# A Nanobody Interface with an Xre Family Regulator

The starting design is a 125-residue nanobody with no well-defined position on its target, so none of its side chains can be assigned a partner. That target is an Xre family transcriptional regulator from Chitinophaga, or possibly one domain of it. All structures here are models, and every effect on binding is a prediction drawn from them.

Target sequence: MAVGNVRNQAYIDAFGKHVKQLRNAKKLSRETVAAYAEIEVMQVYRIETGKINTTISTLLALSKALEVAPHELLNFKF

Starting nanobody: EVQLQASGGGFVQPGGSLRLSCAASGYTGSFPRVGWFRQAPGKEREFVSAIVDLGGVKTYYADSVKGRFTISRDNSKNTVYLQMNSLRAEDTATYYCAPLRPGAVPSSLSAVFYWGQGTQVTVSS

Folding the sequences together gives this model.
Amino acid sequence: MAVGNVRNQAYIDAFGKHVKQLRNAKKLSRETVAAYAEIEVMQVYRIETGKINTTISTLLALSKALEVAPHELLNFKF
Amino acid sequence: EVQLQASGGGFVQPGGSLRLSCAASGYTGSFPRVGWFRQAPGKEREFVSAIVDLGGVKTYYADSVKGRFTISRDNSKNTVYLQMNSLRAEDTATYYCAPLRPGAVPSSLSAVFYWGQGTQVTVSS
């Protein structure tokens, strides 16, 4: 049995918006978040603008960079 | 990779004053946690001072510098300063500033995210 890739662009967009809101609330630049998460600045931009479907490991790295619990990254209305 | 660069070192007589600056090279983001460390010849690096600005400013000082050194930040210039007053020969060292990891103890060397170049401070008569 083959399993396809699951992708929901509306959810990815909502997630990216929420990440941006958390970052702005902490008054952190994309550059600082990228440095702490050890990812490229462009990857932070692409996550926030819904350009990529990120991974659970990247979610954890972002939570550490933003100093929030990992579950807070998913705590948005959808 | 972003590196914070220390500058403003020099020669000063005992009892004198000096202000060090800490700014990012080639990167415009700011770190909410910045520390100052120093290393005298033949000694290990040691904590001097730190500033944590997460919606409120907290400052930390090693006992050896309390009352003589003041750390501050100018957000308009994205620069952290270390004002050093009443300098002593024992303060002679290379001074480094560094961004500190989220959630780490500010006074710990393990808190340092990465090291940059230092600036020499020499206190001698």

Residues are numbered sequentially along each chain, without an antibody numbering scheme. Each design carries three mutations and is compared with the template, the best design up to that point.

## The nanobody's CDR loops

The first design, Arg33Asp/Leu100Pro/Gly103Tyr, is expected to reduce affinity. It reverses a charge in CDR1, while in CDR3 it constrains the backbone and adds an aromatic ring. The nanobody has no reliable placement before or after, so contacts cannot explain the result.

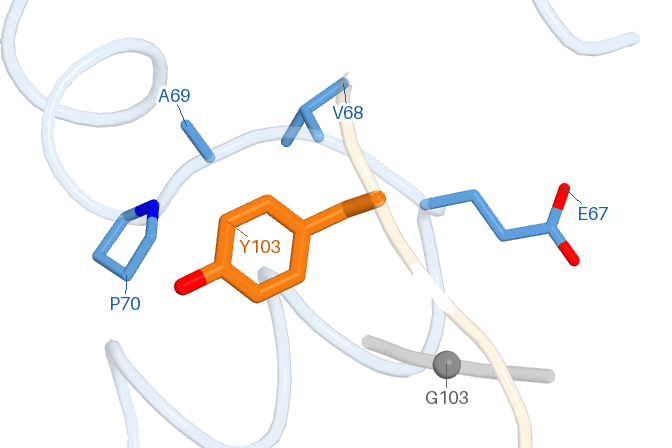
Gly103Tyr near target Glu67, Val68, Ala69 and Pro70, with the old binder overlaid on the new pose; close-ups show old side chains in gray, new ones in orange and target residues in blue. Here and below, any dashes link polar atoms that lie close in one sampled model; the description keeps to bonds found in a majority of the models.

With Thr28Ser/Ser30Gly/Phe113Arg, expected affinity also falls. CDR1 is trimmed at positions 28 and 30, and a hydrophobic ring in CDR3 gives way to a positive charge. The binding mode stays unresolved, and the starting design remains the template.

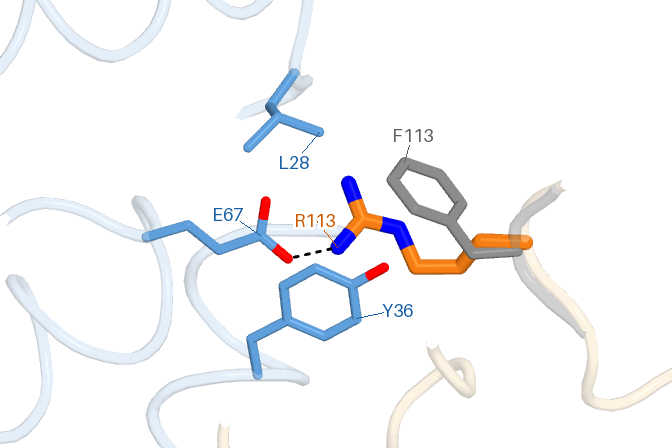
Phe113Arg near target Leu28, Tyr36 and Glu67, with the old binder overlaid on the new pose.

Ser30Thr/Leu54Val/Pro102Tyr is expected to reduce affinity as well. It puts β-branched residues into CDR1 and CDR2 and a large aromatic into CDR3. Again there are no dependable contacts to interpret.

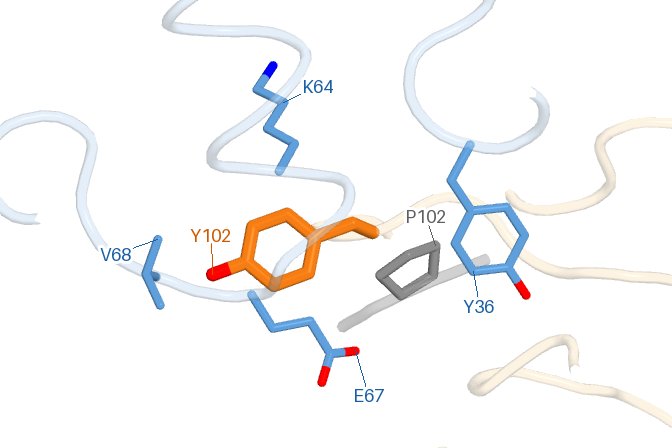
Pro102Tyr with target Tyr36, Lys64, Glu67 and Val68.

## CDR1 and the base of CDR3

Gly29Ser/Ser30Asn/Phe113Leu is expected to enhance affinity, and it becomes the template. The nanobody now takes up a defined position. Its Asn30 hydrogen-bonds to the backbone of target Lys27 and Ser29 and to the side chains of target Ser29 and Thr32, while resting against target Leu28. The nanobody's own Ser29 only grazes this region, and its Leu113 lies against target Ala35 and Tyr36.

An asparagine amide can both donate and accept hydrogen bonds, which suits an exposed loop, and leucine suits the nonpolar faces of alanine and tyrosine. Either could help settle the complex, but the mutations arrive together and their contributions cannot be separated.

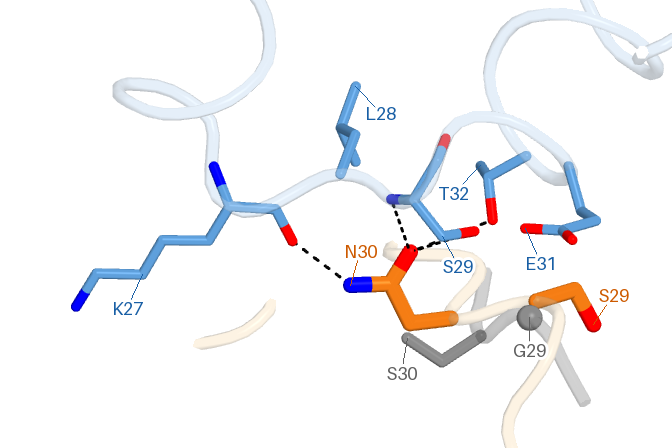
Ser30Asn and Gly29Ser with target Lys27, Leu28, Ser29, Glu31 and Thr32.

## The surface around target Tyr36

For Pro32Ser/Leu100Ile/Leu113Pro, the expectation is a large reduction in affinity. In the template, nanobody Pro32 sits against target Leu28 and Tyr36, Leu113 covers target Ala35 and Tyr36, and Leu100 just reaches the same tyrosine. The mutant has no clear placement. A polar serine and a short proline probably cover this hydrophobic patch less well than the residues they replace.

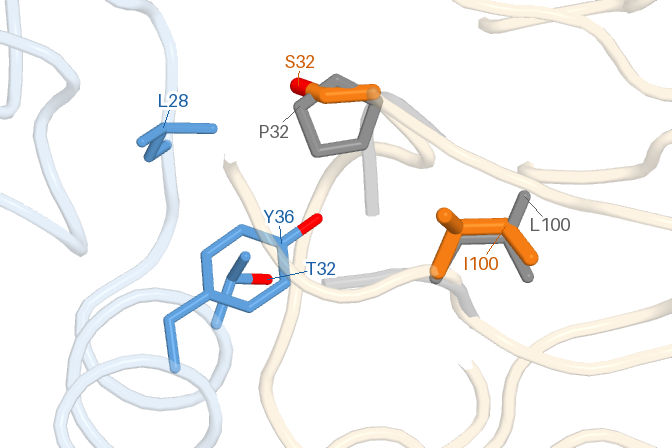
Pro32Ser and Leu100Ile with target Leu28, Thr32 and Tyr36, the variant overlaid on the template's pose.

Asp53Asn/Pro102Val/Tyr114Phe is expected to enhance affinity greatly and becomes the new template. Nanobody Val102 contacts target Tyr36 and Lys64, where proline met Tyr36 and Glu67. Asn53 comes just within reach of target Glu67, whereas the aspartate had no stable partner. Position 114 only brushes target Ala35, with or without its hydroxyl. Removing a negative charge near a glutamate is plausibly helpful, although no design tests that alone.

The whole nanobody also shifts. Its framework Val2 now meets target Glu31 and Ala35, its Tyr27 rests on target Ser29, and its Thr28 loses contact with target Ser29 and Glu31. Nanobody Asn30 trades its earlier bond to the target Lys27 backbone for one to the Lys26 backbone, and pairs with Lys27 main chain to main chain. Nanobody Ser29 now hydrogen-bonds to target Thr32 and the backbone of target Ser29. The gain may owe as much to this reseating as to any mutated side chain.

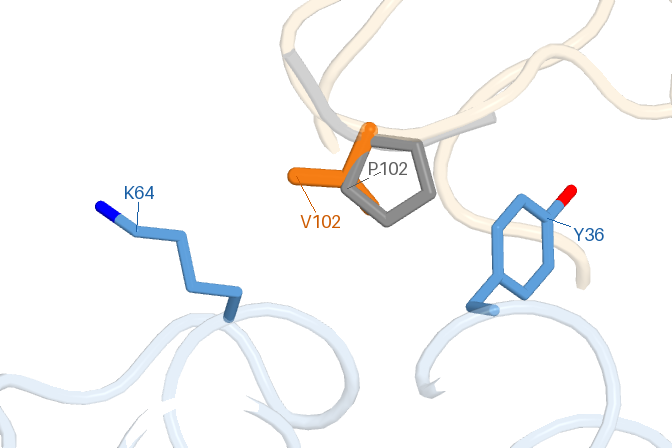
Pro102Val with target Tyr36 and Lys64, the old binder overlaid on the new pose.

Phe31Met/Val52Thr/Pro99Ser is expected to reduce affinity sharply. The template presses Phe31 against target Thr32 and Tyr36 and Pro99 against Tyr36, while its Val52 lies at the fringe of target Glu67. With a flexible methionine and a polar serine in place of those rings, the model no longer settles on a binding mode. The tyrosine may need firm, nonpolar neighbors.

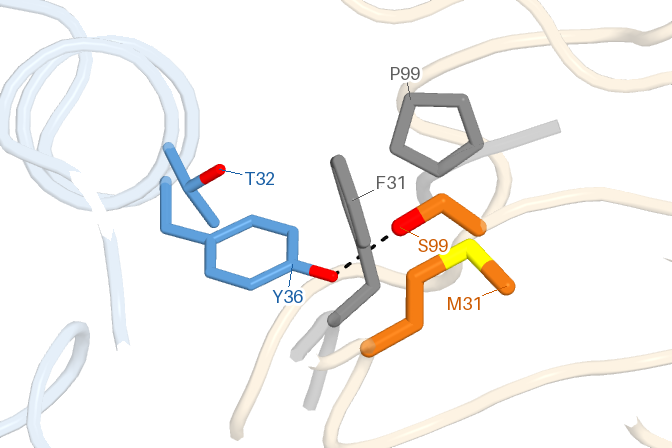
Phe31Met and Pro99Ser with target Thr32 and Tyr36.

## CDR1, CDR2 and the target's loops

A steep drop in expected affinity follows Pro32Val/Arg33Leu/Leu54Pro. In the template, Pro32 nestles among target Leu28, Tyr36 and Glu67, and Arg33 lies against Tyr36 and hydrogen-bonds to it through the main chain. Nanobody Leu54 contacts target Lys26 and Glu67, with a main-chain bond to the glutamate. None of these contacts can be traced in the poorly placed mutant. Valine lacks proline's backbone constraint, and proline at 54 has no amide hydrogen to donate, so either could be disruptive.

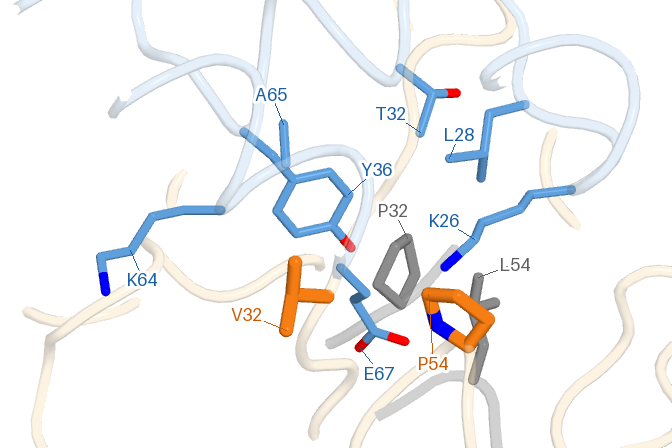
Pro32Val and Leu54Pro near target Lys26, Leu28, Tyr36 and Glu67, the variant overlaid on the template's pose.

Ser29Gly/Leu54Ser/Pro99Arg is likewise expected to reduce affinity greatly, and its position on the target is uncertain. Glycine removes the hydroxyl with which the nanobody bonds to target Thr32 and the target Ser29 backbone. Serine at 54 offers little nonpolar surface to target Lys26, and arginine at 99 puts a long, charged chain where a compact ring met target Tyr36. Any of these could account for the loss.

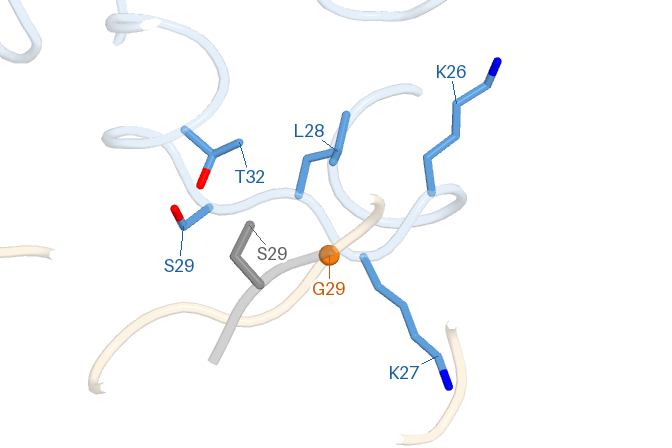
Ser29Gly with target Lys26 through Ser29 and Thr32, the variant overlaid on the template's pose.

Ser29Leu/Asn30Tyr/Leu54Trp enlarges all three side chains, and expected affinity falls far below the template's. Leucine cannot make the serine's hydrogen bonds, tyrosine replaces the amide that reached the target Lys26 backbone, and tryptophan needs more room than leucine beside target Lys26 and Glu67. No defined complex emerges. Since shrinking positions 29 and 54 also fares badly, a close match in size may matter.

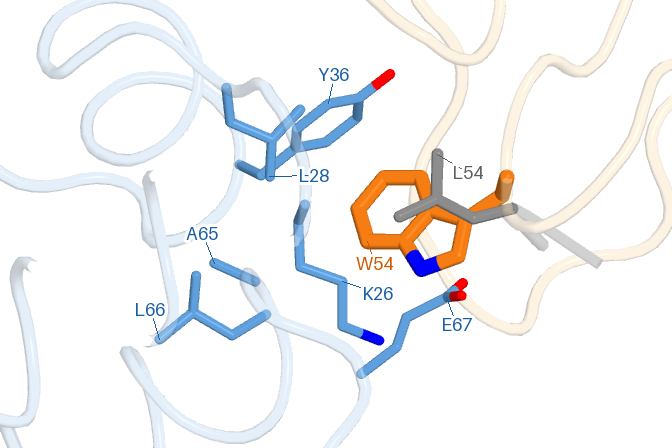
Leu54Trp with target Lys26, Leu28, Tyr36, Ala65, Leu66 and Glu67.

Affinity is expected to be much reduced by Asn30Gly/Arg33Lys/Gly56Lys. Glycine at 30 could still pair with the target Lys27 backbone, but it has no side chain to reach target Lys26. Lysine at 33 keeps the charge but lacks arginine's flat guanidinium group, which may suit target Tyr36 better. Nanobody Gly56 has no lasting contact to lose. The mutant's placement is unresolved, leaving the cause open.

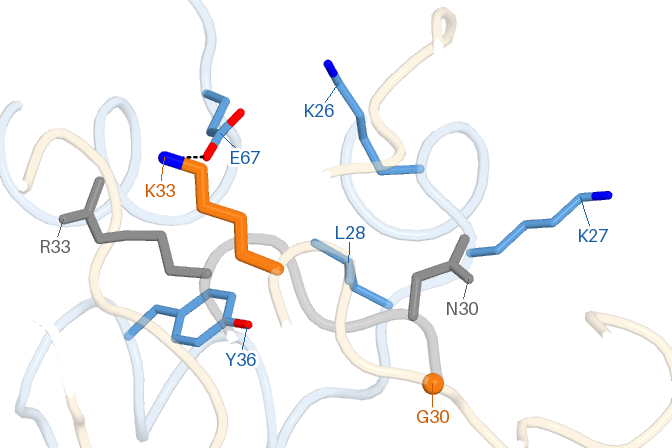
Asn30Gly and Arg33Lys with target Lys26, Lys27, Leu28, Tyr36 and Glu67.

Phe31Tyr/Val102Ile/Leu113Lys is expected to bring a major reduction in affinity. All three template residues touch target Tyr36, with Phe31 also meeting target Thr32, Val102 meeting Lys64 and Leu113 meeting Glu38. Lysine might seem a good partner for that glutamate, yet the mutant has no stable binding mode. Added polarity and bulk around the tyrosine may outweigh any charge attraction.

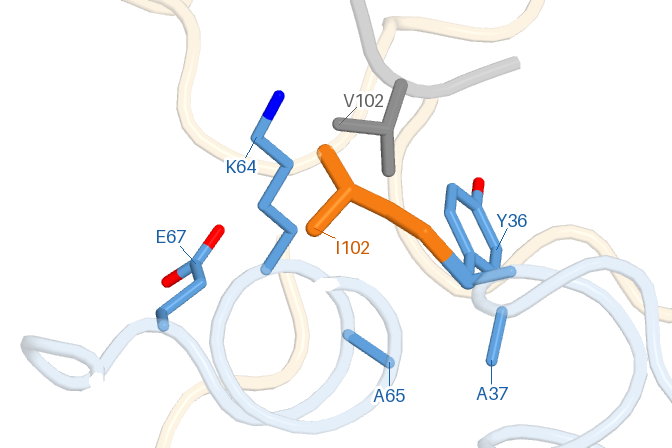
Val102Ile with target Tyr36, Ala37, Lys64, Ala65 and Glu67.

## The rim of the interface

Tyr27His/Val57Gly/Val105Asp is expected to enhance affinity and is carried forward as the template. Nanobody Tyr27 rested against target Ser29 and Glu31, whereas the smaller histidine hydrogen-bonds to that serine. Positions 57 and 105 have no persistent target contact before or after.

Elsewhere, nanobody Asn30 settles against target Lys27, and Asn53 now lies against target Glu67 and hydrogen-bonds to it, while the Leu54 side chain lets go of that glutamate. Better polar pairing is a plausible source of the gain, though indirect effects from positions 57 and 105 cannot be excluded.

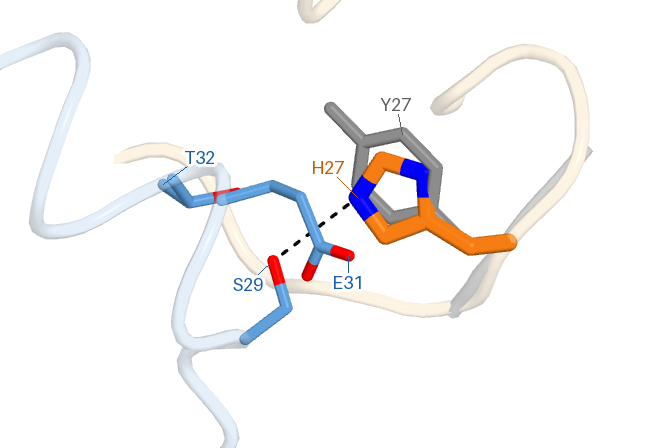
Tyr27His with target Ser29, Glu31 and Thr32.

## Nanobody Ser29 and the charged edge of CDR3

With Ser29Asn/Leu100Thr/Arg101Glu, expected affinity drops steeply and the model loses its defined orientation. The template's Arg101 forms a salt bridge with target Glu38, so glutamate there probably turns attraction into repulsion. Asparagine at 29 may be too long to reproduce serine's hydrogen bonds, while Leu100 had only a marginal contact with target Tyr36.

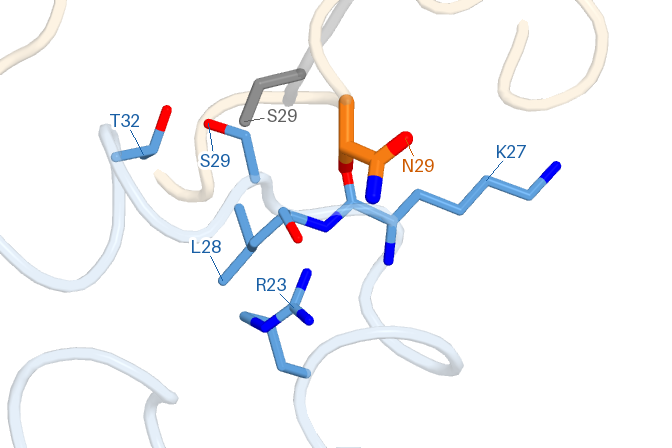
Ser29Asn with target Arg23, Lys27, Leu28, Ser29 and Thr32.

Ser29Arg/Val34Ile/Arg101Leu, too, is expected to reduce affinity markedly. Leucine cannot form the salt bridge to target Glu38, and arginine at 29 is far larger than the serine that fitted against target Ser29 and Thr32. Nanobody Val34 only skimmed target Tyr36. The complex is again undefined, and because both replacements of Arg101 come with a change at 29, the salt bridge's own worth is unknown.

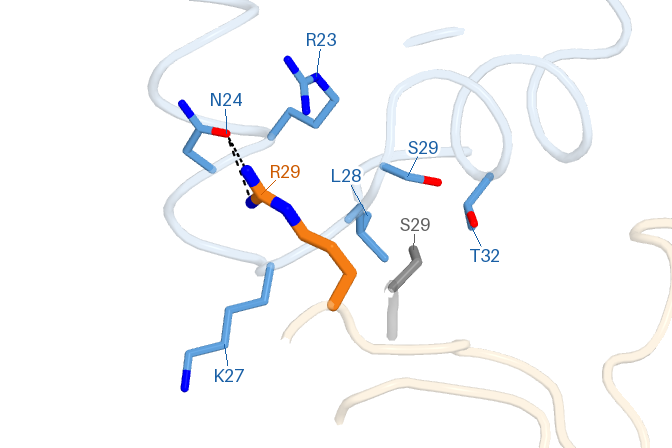
Ser29Arg with target Arg23, Asn24, Lys27, Leu28, Ser29 and Thr32.

## The center of CDR1

Ser29Thr/Asn30His/Phe31Val carries a large expected cost in affinity. Threonine keeps the hydroxyl but adds a methyl group close to the target backbone. Histidine presents its polar atoms differently from the asparagine that bonded to target Lys26, and valine has less reach toward target Thr32 and Tyr36 than phenylalanine. The mutant finds no clear position, suggesting that this segment depends on shape as well as chemical class.

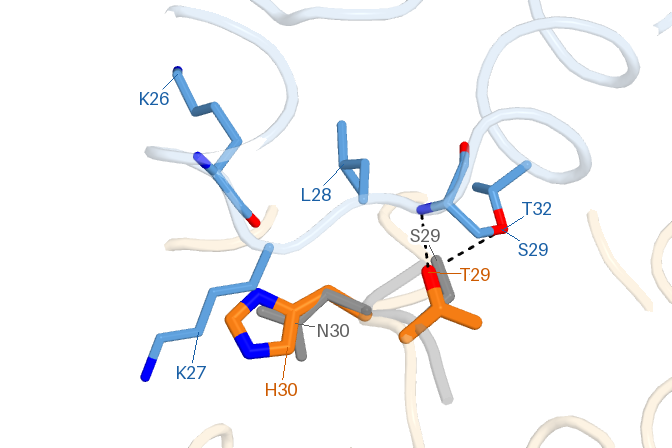
Asn30His and Ser29Thr with target Lys26 through Ser29 and Thr32.

For Ser29Glu/Phe31Tyr/Gly55Ser, expected affinity is again far lower, with no reliable placement. Glutamate cannot donate hydrogen bonds to the target backbone as serine can, and tyrosine adds a hydroxyl to the ring that lay against target Thr32 and Tyr36. Nanobody Gly55 was barely within reach of target Glu67. Phe31Tyr thus appears in two poor designs, though never alone.

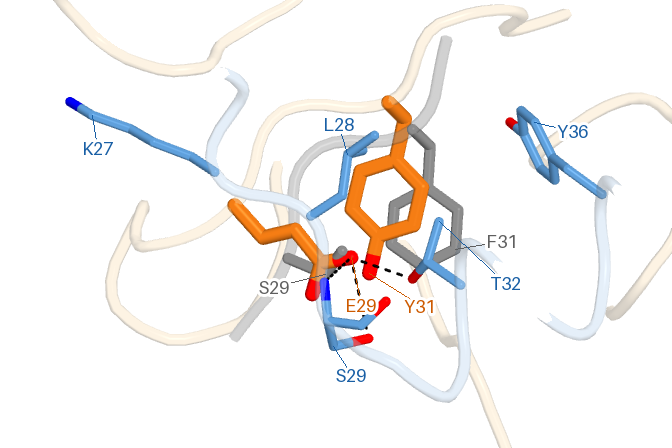
Ser29Glu and Phe31Tyr with target Lys27, Leu28, Ser29, Thr32 and Tyr36.

Phe31Asp/Pro32Arg/Phe114Leu is expected to reduce affinity severely. Charged side chains replace the nanobody rings that covered target Leu28, Thr32 and Tyr36, and the binding mode dissolves. Burying charge on that patch is probably more costly than altering Phe114, whose contact with target Ala35 was faint.

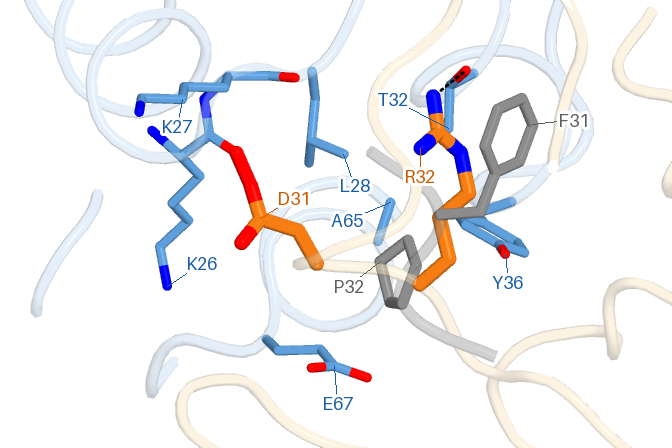
Pro32Arg and Phe31Asp near target Leu28, Thr32, Tyr36 and Glu67.

## The assembled interface

The best design overall is the template produced by Tyr27His/Val57Gly/Val105Asp, which retains Gly29Ser/Ser30Asn/Phe113Leu and Asp53Asn/Pro102Val/Tyr114Phe. Its expected affinity is far higher than the starting design's, although the modeled interface is only moderately certain.

Final nanobody: EVQLQASGGGFVQPGGSLRLSCAASGHTSNFPRVGWFRQAPGKEREFVSAIVNLGGGKTYYADSVKGRFTISRDNSKNTVYLQMNSLRAEDTATYYCAPLRVGADPSSLSAVLFWGQGTQVTVSS

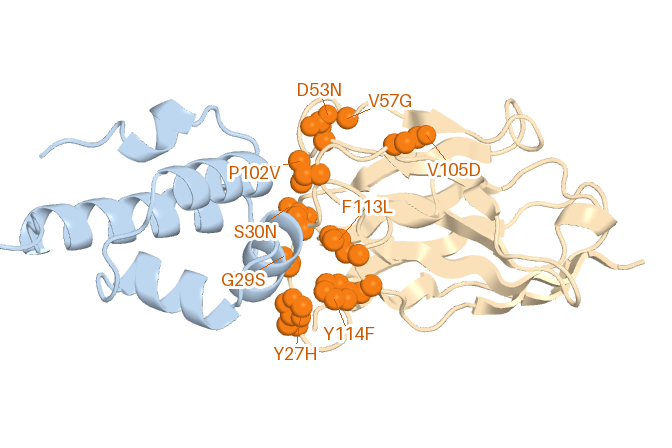
The final complex, with the target in pale blue, the nanobody in pale orange and side chains that differ from the start as orange spheres.

## What the target asks of a binder

The predictions favor a close-fitting, largely nonpolar collar around target Tyr36. The nanobody builds it from a phenyl ring at 31, compact prolines at 32 and 99, and modest aliphatic side chains in Val102 and Leu113. Its Arg33 adds both packing and a main-chain hydrogen bond.

Along the target's Lys26 to Thr32 stretch, the models favor small or medium neutral hydrogen-bonding groups, supplied by nanobody His27, Ser29 and Asn30. At the acidic edges, they favor a positive charge at 101 opposite target Glu38 and a neutral amide at 53 opposite target Glu67, with Leu54 resting on target Lys26. Framework Val2 adds a peripheral contact with target Glu31.

The predictions argue against changing the size of Ser29, Asn30 or Leu54, adding charge or polarity to the collar, and removing the positive charge at 101. Even conservative replacements between positions 29 and 33 appear only in designs with much lower expected affinity. Because every mutation comes with two others, these preferences are firmer as a pattern than at any single position.